Q: The target is 2-heptaprenyl-1,4-naphthoquinone methyltransferase from Eubacteriales.

Target sequence: MIFNIVNHLVKGSTDNIPLSDDSIDIVLASLILHEVQPLSRTMRQINRVLKENGQLLCLEYEKSEGAMDGPPLHIRVPSSVMEQELEKAGLNVTQKVFFRDNLYVITAKK

Starting minibinder: MLTEKQQLKRLMFRKIRRLIEDAGAGSEIVIAIIRDPSLDGDPDAFNLNDILEIIQDIASGNYSLLEEDEDN

This is the structural model for those sequences.
């Protein structure tokens, strides 16, 4: 199960995740959410496929002025905006941690 | 000693392991929504293979990635 899902979702659209409602314990969104538009649509899909009490882990680039690595600053999603979008989608943010000054990890629970 | 990528792998290992533990016995499905590797020109960047390795290590009980932290 794990390998098939991970392989397909890496190359699939996040606008319509091909999984049943309430079917997934854990969603990992690693360095991708700054590339989706609109973010709210992807968040609804993530919330839809998560089981009750299922969790999302998000790794993303912070919108920090001094960062040289990663995507252009203008497409980065600040950690505060990401928290707001998660909560709008019905996910409860449980942790936010920073790695160096250029990455953040947020966990959220349905 | 540890590269930036290895430090990030250790952080992600700890976080992902906790999520799996919280899901408990009978947890069936982990989905990764990961950056398309075709857009990633840096082989040192944190990528899909790193996530797959972390999940496989946790599933097999291989915690060697963390041992350096505890030993040092």
């Amino acid at each position: 199960m794990i390998f098939n899902i991970v392989n397909h979702l890496v190359k699939g659209s996040t606008d319509n995740i091909p999984l049943s409602d309430d079917s997934i314990d854990i969603v990992l969104a690693s360095l991708i959410l700054h590339e989706v538009q609109p973010l709210s649509r992807t968040m609804r899909q993530i919330n839809r496929v998560l089981k009750e009490n299922g969790q999302l882990l998000c790794l993303e680039y912070e919108k920090s002025e001094g960062a040289m690595d990663g995507p252009p600053l203008h497409i980065r999603v600040p950690s505060s905006v990401m928290e707001q979008e998660l909560e709008k989608a019905g996910l409860n943010v449980t942790q936010k941690v920073f790695f160096r000054d250029n990455l953040y990890v947020i966990t959220a629970k349905k | 000693m540890l590269t930036e990528k290895q430090q990030l792998k250790r952080l992600m290992f700890r976080k992902i392991r906790r999520l799996i533990e919280d899901a408990g016995a009978g947890s069936e499905i982990v989905i990764a929504i990961i950056r398309d590797p075709s857009l990633d020109g840096d082989p040192d960047a944190f990528n899909l293979n790193d996530i797959l390795e972390i999940i496989q290590d946790i599933a097999s009980g291989n915690y060697s990635l963390l041992e350096e932290d505890e030993d040092n």

A: Every structure and effect on binding here is a computational prediction, not a measurement.

Q: Tighter or looser binding after the binder substitution Ile31Trp?

A: Looser, by prediction, so the start remains the running best. Ile31, on the binder's strand, rests against target Leu19 and Ile24 and makes backbone hydrogen bonds with target Ile26 and Leu28. Tryptophan loses all this and only grazes target His8 and Leu28, probably because it is too bulky.

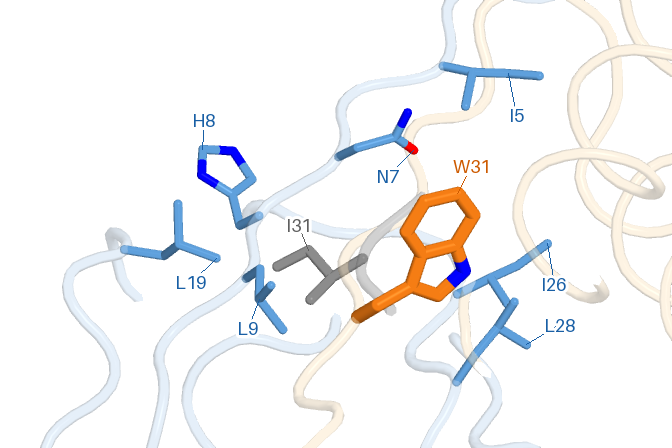
Ile31Trp near target His8, Ile26 and Leu28, with the old side chain gray, the new orange and target residues blue. Only one of the repeated predictions is pictured each time, with dashes for its possible hydrogen bonds; the text goes by what most predictions agree on, which may be fewer bonds.

Q: Tell me whether the Glu4Lys variant gains or loses affinity.

A: Neither; predicted affinity is about the same. On the first helix, lysine turns a like-charge approach to target Asp69 into a salt bridge, without evident benefit. Both side chains lie against target Phe99 and Arg100. Glu4 stays.

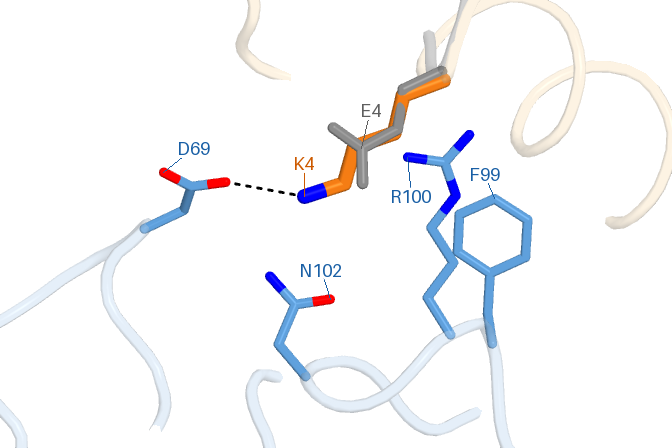
Glu4Lys beside target Asp69, Phe99 and Arg100.

Q: Does Pro37Thr improve complementarity at the interface?

A: No, modelled binding worsens greatly. This loop proline has no consistent target contact, yet with threonine the binder cannot be placed reliably. Contacts don't explain it; proline's rigidity may matter.

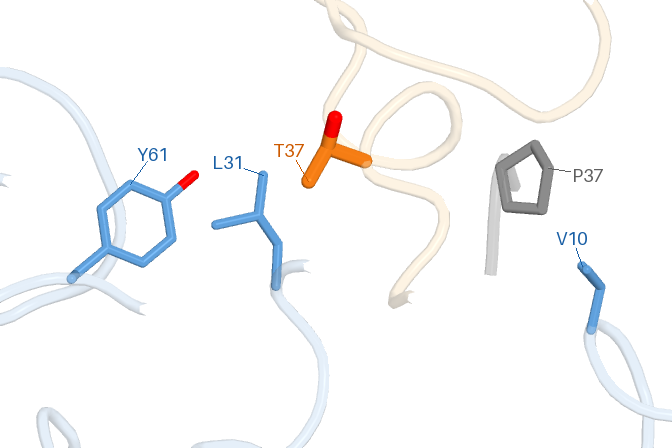
Pro37Thr laid onto the earlier pose, near target Val10, Leu31 and Tyr61.

Q: Tighter or looser after Ile29Tyr?

A: Tighter, as predicted, making this the running best. Ile29 touches target Ile24 and pairs with the backbone of target Asp25 and Ile26. Tyrosine instead leans on target Phe3 and Asp25, while binder Val30 takes up bonding to Asp25 and binder Ala32 meets Ile24. The strand seems to slide into a better alignment.

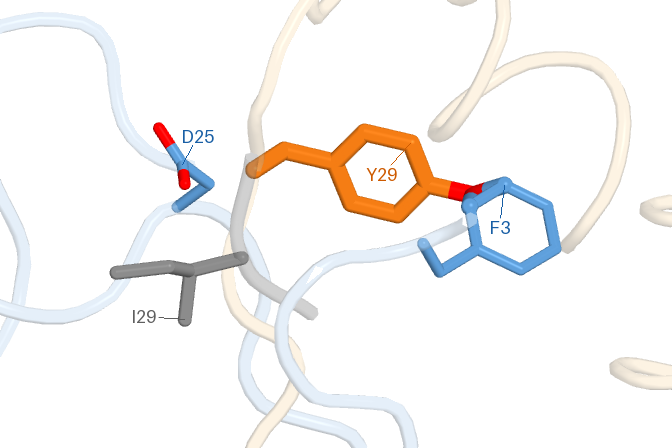
Ile29Tyr by target Phe3 and Asp25, with the old binder laid onto the new pose.

Q: Does Met12Leu gain or lose affinity?

A: It loses much of its predicted affinity. Methionine reaches from the first helix to target Leu57 and Leu59; branched leucine meets target Val105 instead, perhaps lacking that reach. The binder shifts, and its Val30 loses backbone pairing with target Asp25.

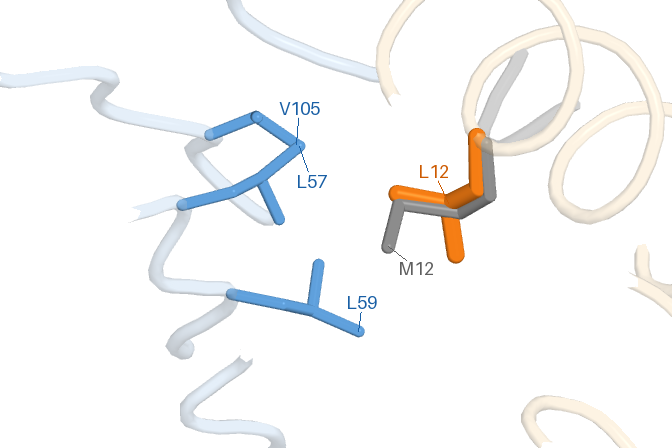
Met12Leu among target Leu57, Leu59 and Val105.

Q: Does Tyr29Phe improve the fit?

A: No, computed binding is far worse. The ring gives up its seat on target Phe3 and only brushes target Asn4 and Asp25. The binder moves, breaking its Val30 hydrogen bonds to Asp25. The hydroxyl may help hold this particular arrangement.

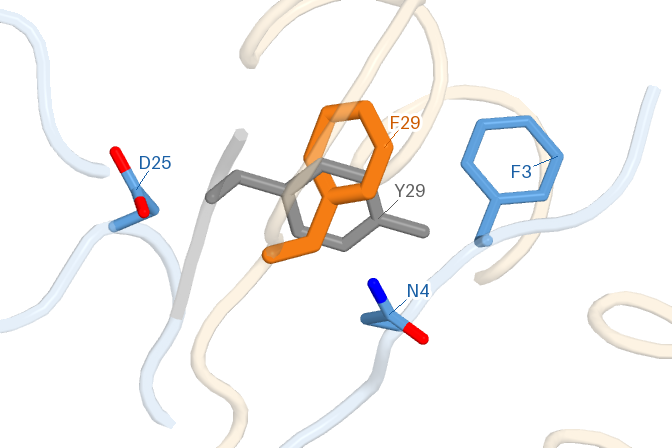
Tyr29Phe near target Phe3, Asn4 and Asp25.

Q: Tighter or looser with Ala23Pro?

A: Far looser in the prediction. Alanine lightly touches target Ile26, whereas proline ends up near target Glu35 in a different binding arrangement. Lacking a backbone hydrogen bond donor, proline plausibly distorts the first helix.

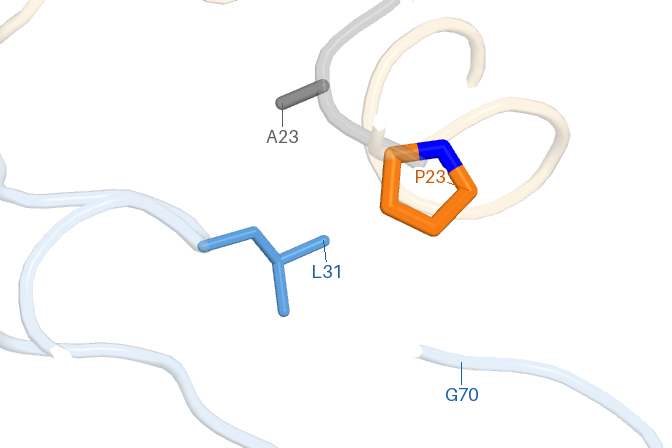
Ala23Pro near target Leu31 and Gly70, with the old binder laid onto the new pose.

Q: Tell me whether Ala25Tyr/Asp36Leu/Ile55Phe gains or loses affinity.

A: It is predicted to lose heavily. Beforehand, binder Ala25 has no stable contact, Asp36 sits near the target's like-charged Glu35, and Ile55 skims target Asn7 and Leu28. The variant has no dependable placement, and no single substitution can be blamed.

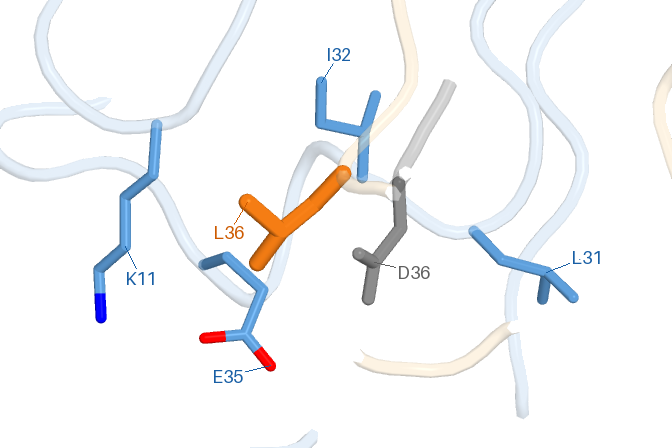
Asp36Leu near target Lys11, Leu31, Ile32 and Glu35.

Q: Does Glu28Trp improve complementarity?

A: No, predicted binding worsens sharply. This loop position trades target Asn4 for Phe3 and Asp25, the partners of binder Tyr29. The rings may compete: the binder shifts, and Tyr29 replaces Val30 in pairing with target Asp25.

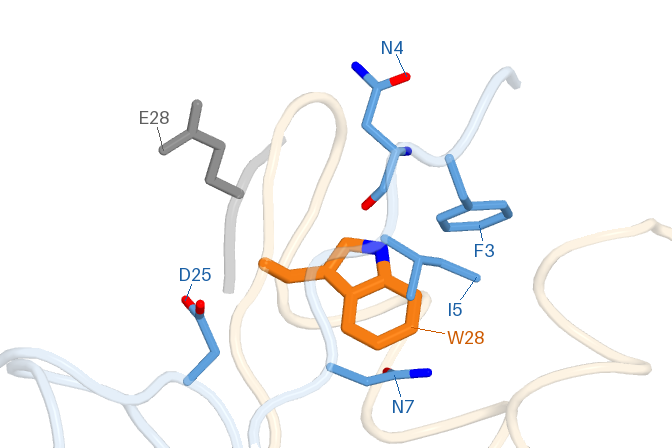
Glu28Trp near target Phe3, Asn4 and Asp25, with the old binder laid onto the new pose.

Q: Tighter or looser after Leu19Lys?

A: Much looser, as modelled. The first helix's leucine nestles among target Ile26, Gln55 and Leu57. Lysine lands by target Ser30 and Leu31 as the binder docks differently, suggesting that the largely nonpolar patch rejects a charge.

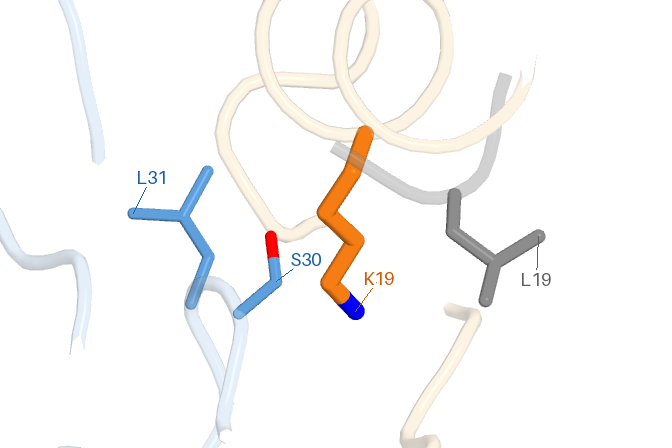
Leu19Lys by target Ser30 and Leu31, with the old binder laid onto the new pose.

Q: Does Arg35Tyr gain or lose affinity?

A: It gains predicted affinity and joins Tyr29 in the running best. Arginine contacts target Ser30; tyrosine lies along target Leu9, Val10 and Lys11, with backbone bonds to Val10 and Gly12. Binder Tyr29 also pairs with target Val6. Tyrosine suits strands, and may encourage this pairing along the binder strand's other edge.

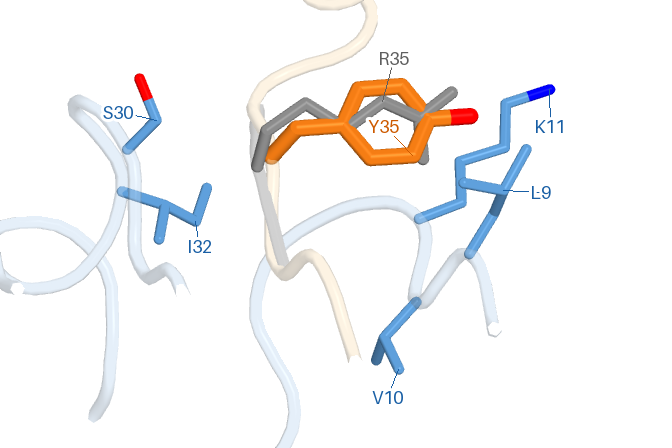
Arg35Tyr with target Leu9, Val10, Lys11 and Ser30.

Q: Does Lys15Leu improve the interface?

A: No, computed binding is essentially unchanged, so lysine stays. Leucine exchanges a hydrogen bond to target Gln95 and contact with Val97 for contact with target Val105, apparently an even trade.

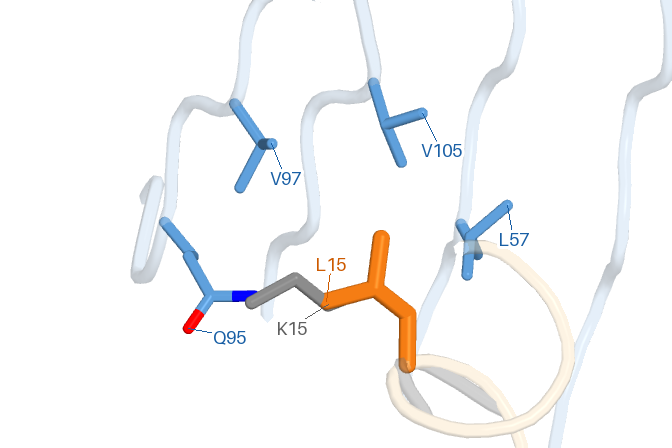
Lys15Leu near target Gln95, Val97 and Val105.

Q: Tighter or looser with Ile55Leu?

A: Neither, really, by prediction. On the second helix, leucine keeps target Ile5 and adds target Leu28. Binder Glu28 gains a hydrogen bond to target Asn4, but binder Val30 loses target Val6. Ile55 stays.

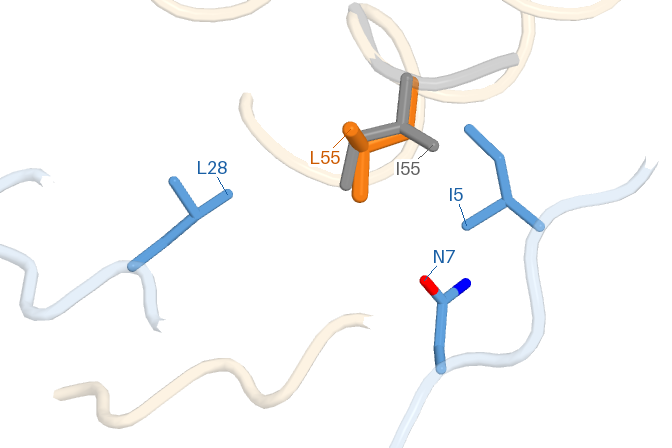
Ile55Leu near target Ile5, Asn7 and Leu28.

Q: Tell me whether Leu8Asn/Glu28Ile/Ala32Arg gains or loses affinity.

A: Predicted affinity falls steeply, and the binder's position becomes uncertain. In the running best, Leu8 covers target Phe99 and Leu103, Glu28 meets target Asn4 and Val6, and Ala32 pairs with target Ile26 and Leu28. Lost nonpolar contact or crowding by arginine could matter, but this round cannot separate the substitutions.

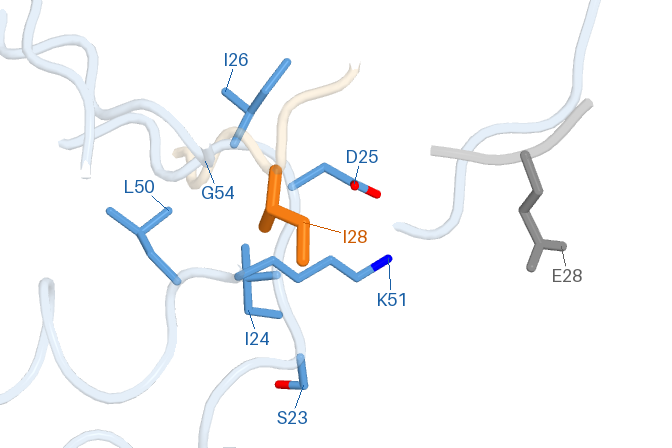
Glu28Ile laid onto the earlier pose, near target Ser23, Ile24, Asp25 and Ile26.

Q: Does Lys15Asn improve complementarity?

A: No, modelled binding holds about level, and lysine stays. The shorter asparagine loses the hydrogen bond to target Gln95 and only skims that residue and target Leu57, Val97 and Val105. As with leucine, that bond looks dispensable.

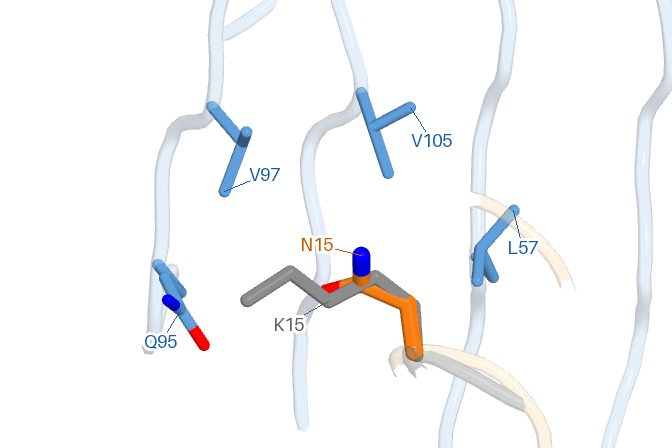
Lys15Asn among target Leu57, Gln95, Val97 and Val105.

Q: Tighter or looser after Ile33Val?

A: Neither, in the prediction, so Ile33 remains. Valine drops contact with target Asn7 but keeps target Leu9 and the backbone bonds to His8 and Val10, which probably matter more.

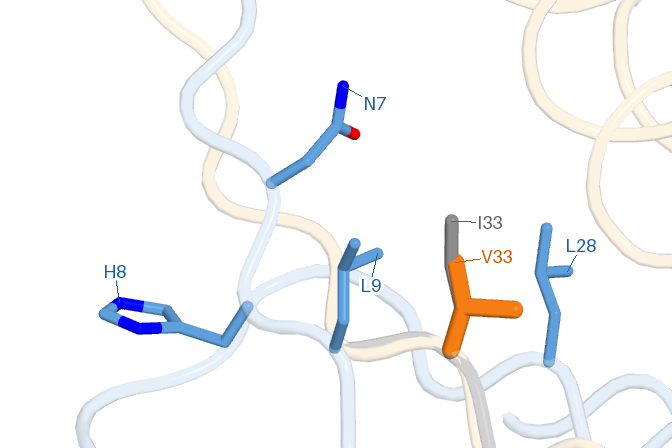
Ile33Val beside target Asn7, His8 and Leu9.

Q: With Tyr35 now present, does Tyr29Phe gain or lose affinity?

A: Neither; expected affinity is similar, and tyrosine stays. The ring moves from target Phe3 to Asp25 and Ile26, while backbone bonds to target Asn4 and Val6 persist. The added strand pairing may explain why a previously damaging substitution is now tolerated.

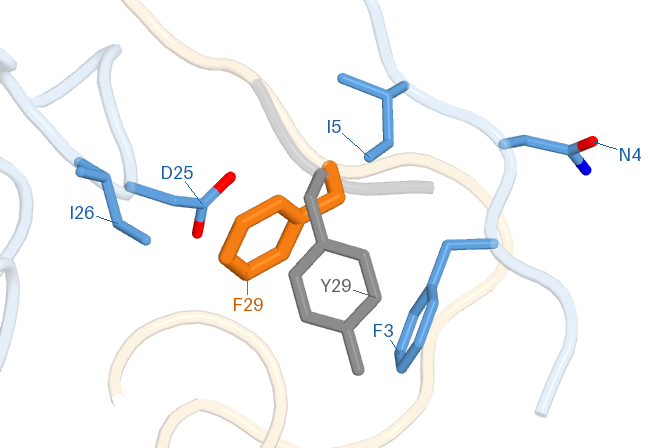
Tyr29Phe near target Phe3, Asn4, Asp25 and Ile26.

Q: Does Ile20Ser/Asp22Glu/Ile34Trp improve the fit?

A: No, predicted binding worsens. Serine largely surrenders isoleucine's contact with target Phe3 and Ile26, while Glu22 gains a hydrogen bond to target Gln55. Trp34 keeps its backbone pairing and reaches further target residues, including Ile17 and Thr42, but binder Tyr35 loses target Leu9. The losses may outweigh the gains, though no substitution is isolated.

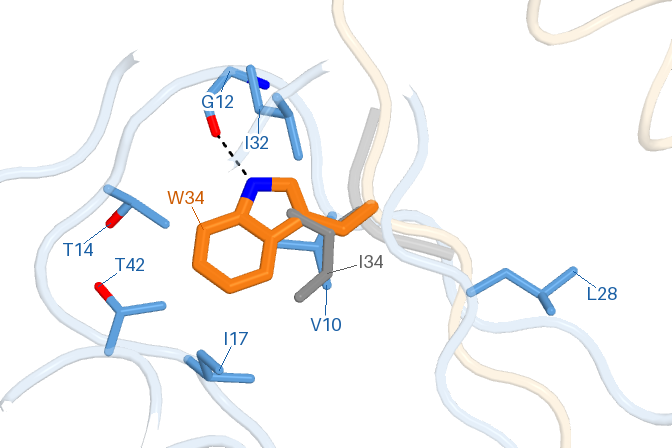
Ile34Trp among target Val10, Gly12, Ile17, Ile32 and Thr42.

Q: Tighter or looser after Tyr29Ile/Val30Arg/Glu67Asp?

A: Tighter, as computed, and all three carry forward. Ile29 keeps target Phe3 and its backbone pairing, and adds target Asp25. Arg30 gives up target Val6 but keeps its own pairing and adds hydrogen bonds to target His8 and the Ser23 backbone. Binder position 67 has no lasting contact either way. Arginine's long polar reach may help, but the credit belongs to the set.

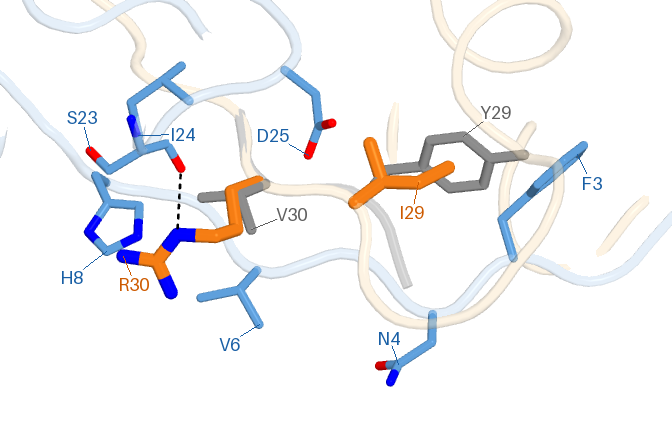
Val30Arg and Tyr29Ile with target Phe3, His8, Ser23 and Asp25.

Q: Which design is best overall?

A: The one carrying Val30Arg/Arg35Tyr/Glu67Asp, with position 29 back to isoleucine. Its predicted binding is far better than the start's, and its interface is modelled with confidence.

Final sequence: MLTEKQQLKRLMFRKIRRLIEDAGAGSEIRIAIIYDPSLDGDPDAFNLNDILEIIQDIASGNYSLLDEDEDN

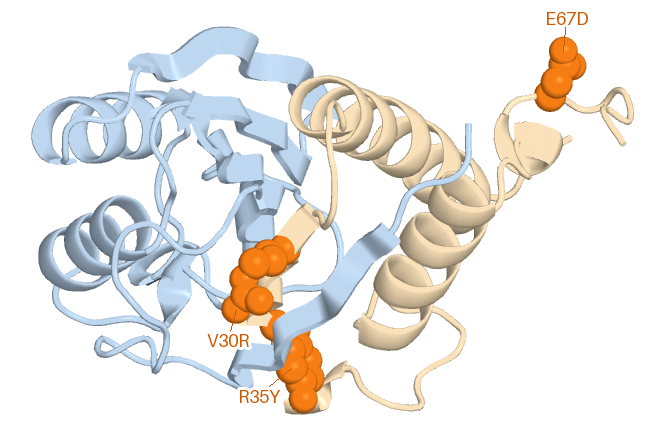
The final complex, with the target pale blue, the binder pale orange and Val30Arg/Arg35Tyr/Glu67Asp as orange spheres.

Q: What does this target want from a binder?

A: The predictions favor a binder strand, positions 29 to 35, paired on both edges: with target Asn4 to Gly12 on one and Asp25 to Ser30 on the other. They favor isoleucine over tryptophan at 31, isoleucine or valine at 33, and tyrosine at 35, possibly helped by arginine at 30. Once both edges pair, position 29 accepts several hydrophobic side chains.

On the first helix, they favor flexible Met12 and nonpolar Leu19 against the patch around target Leu57, while binder positions 4 and 15 are tolerant. They disfavor charge at 19, proline at 23, tryptophan at 28 and threonine in place of Pro37.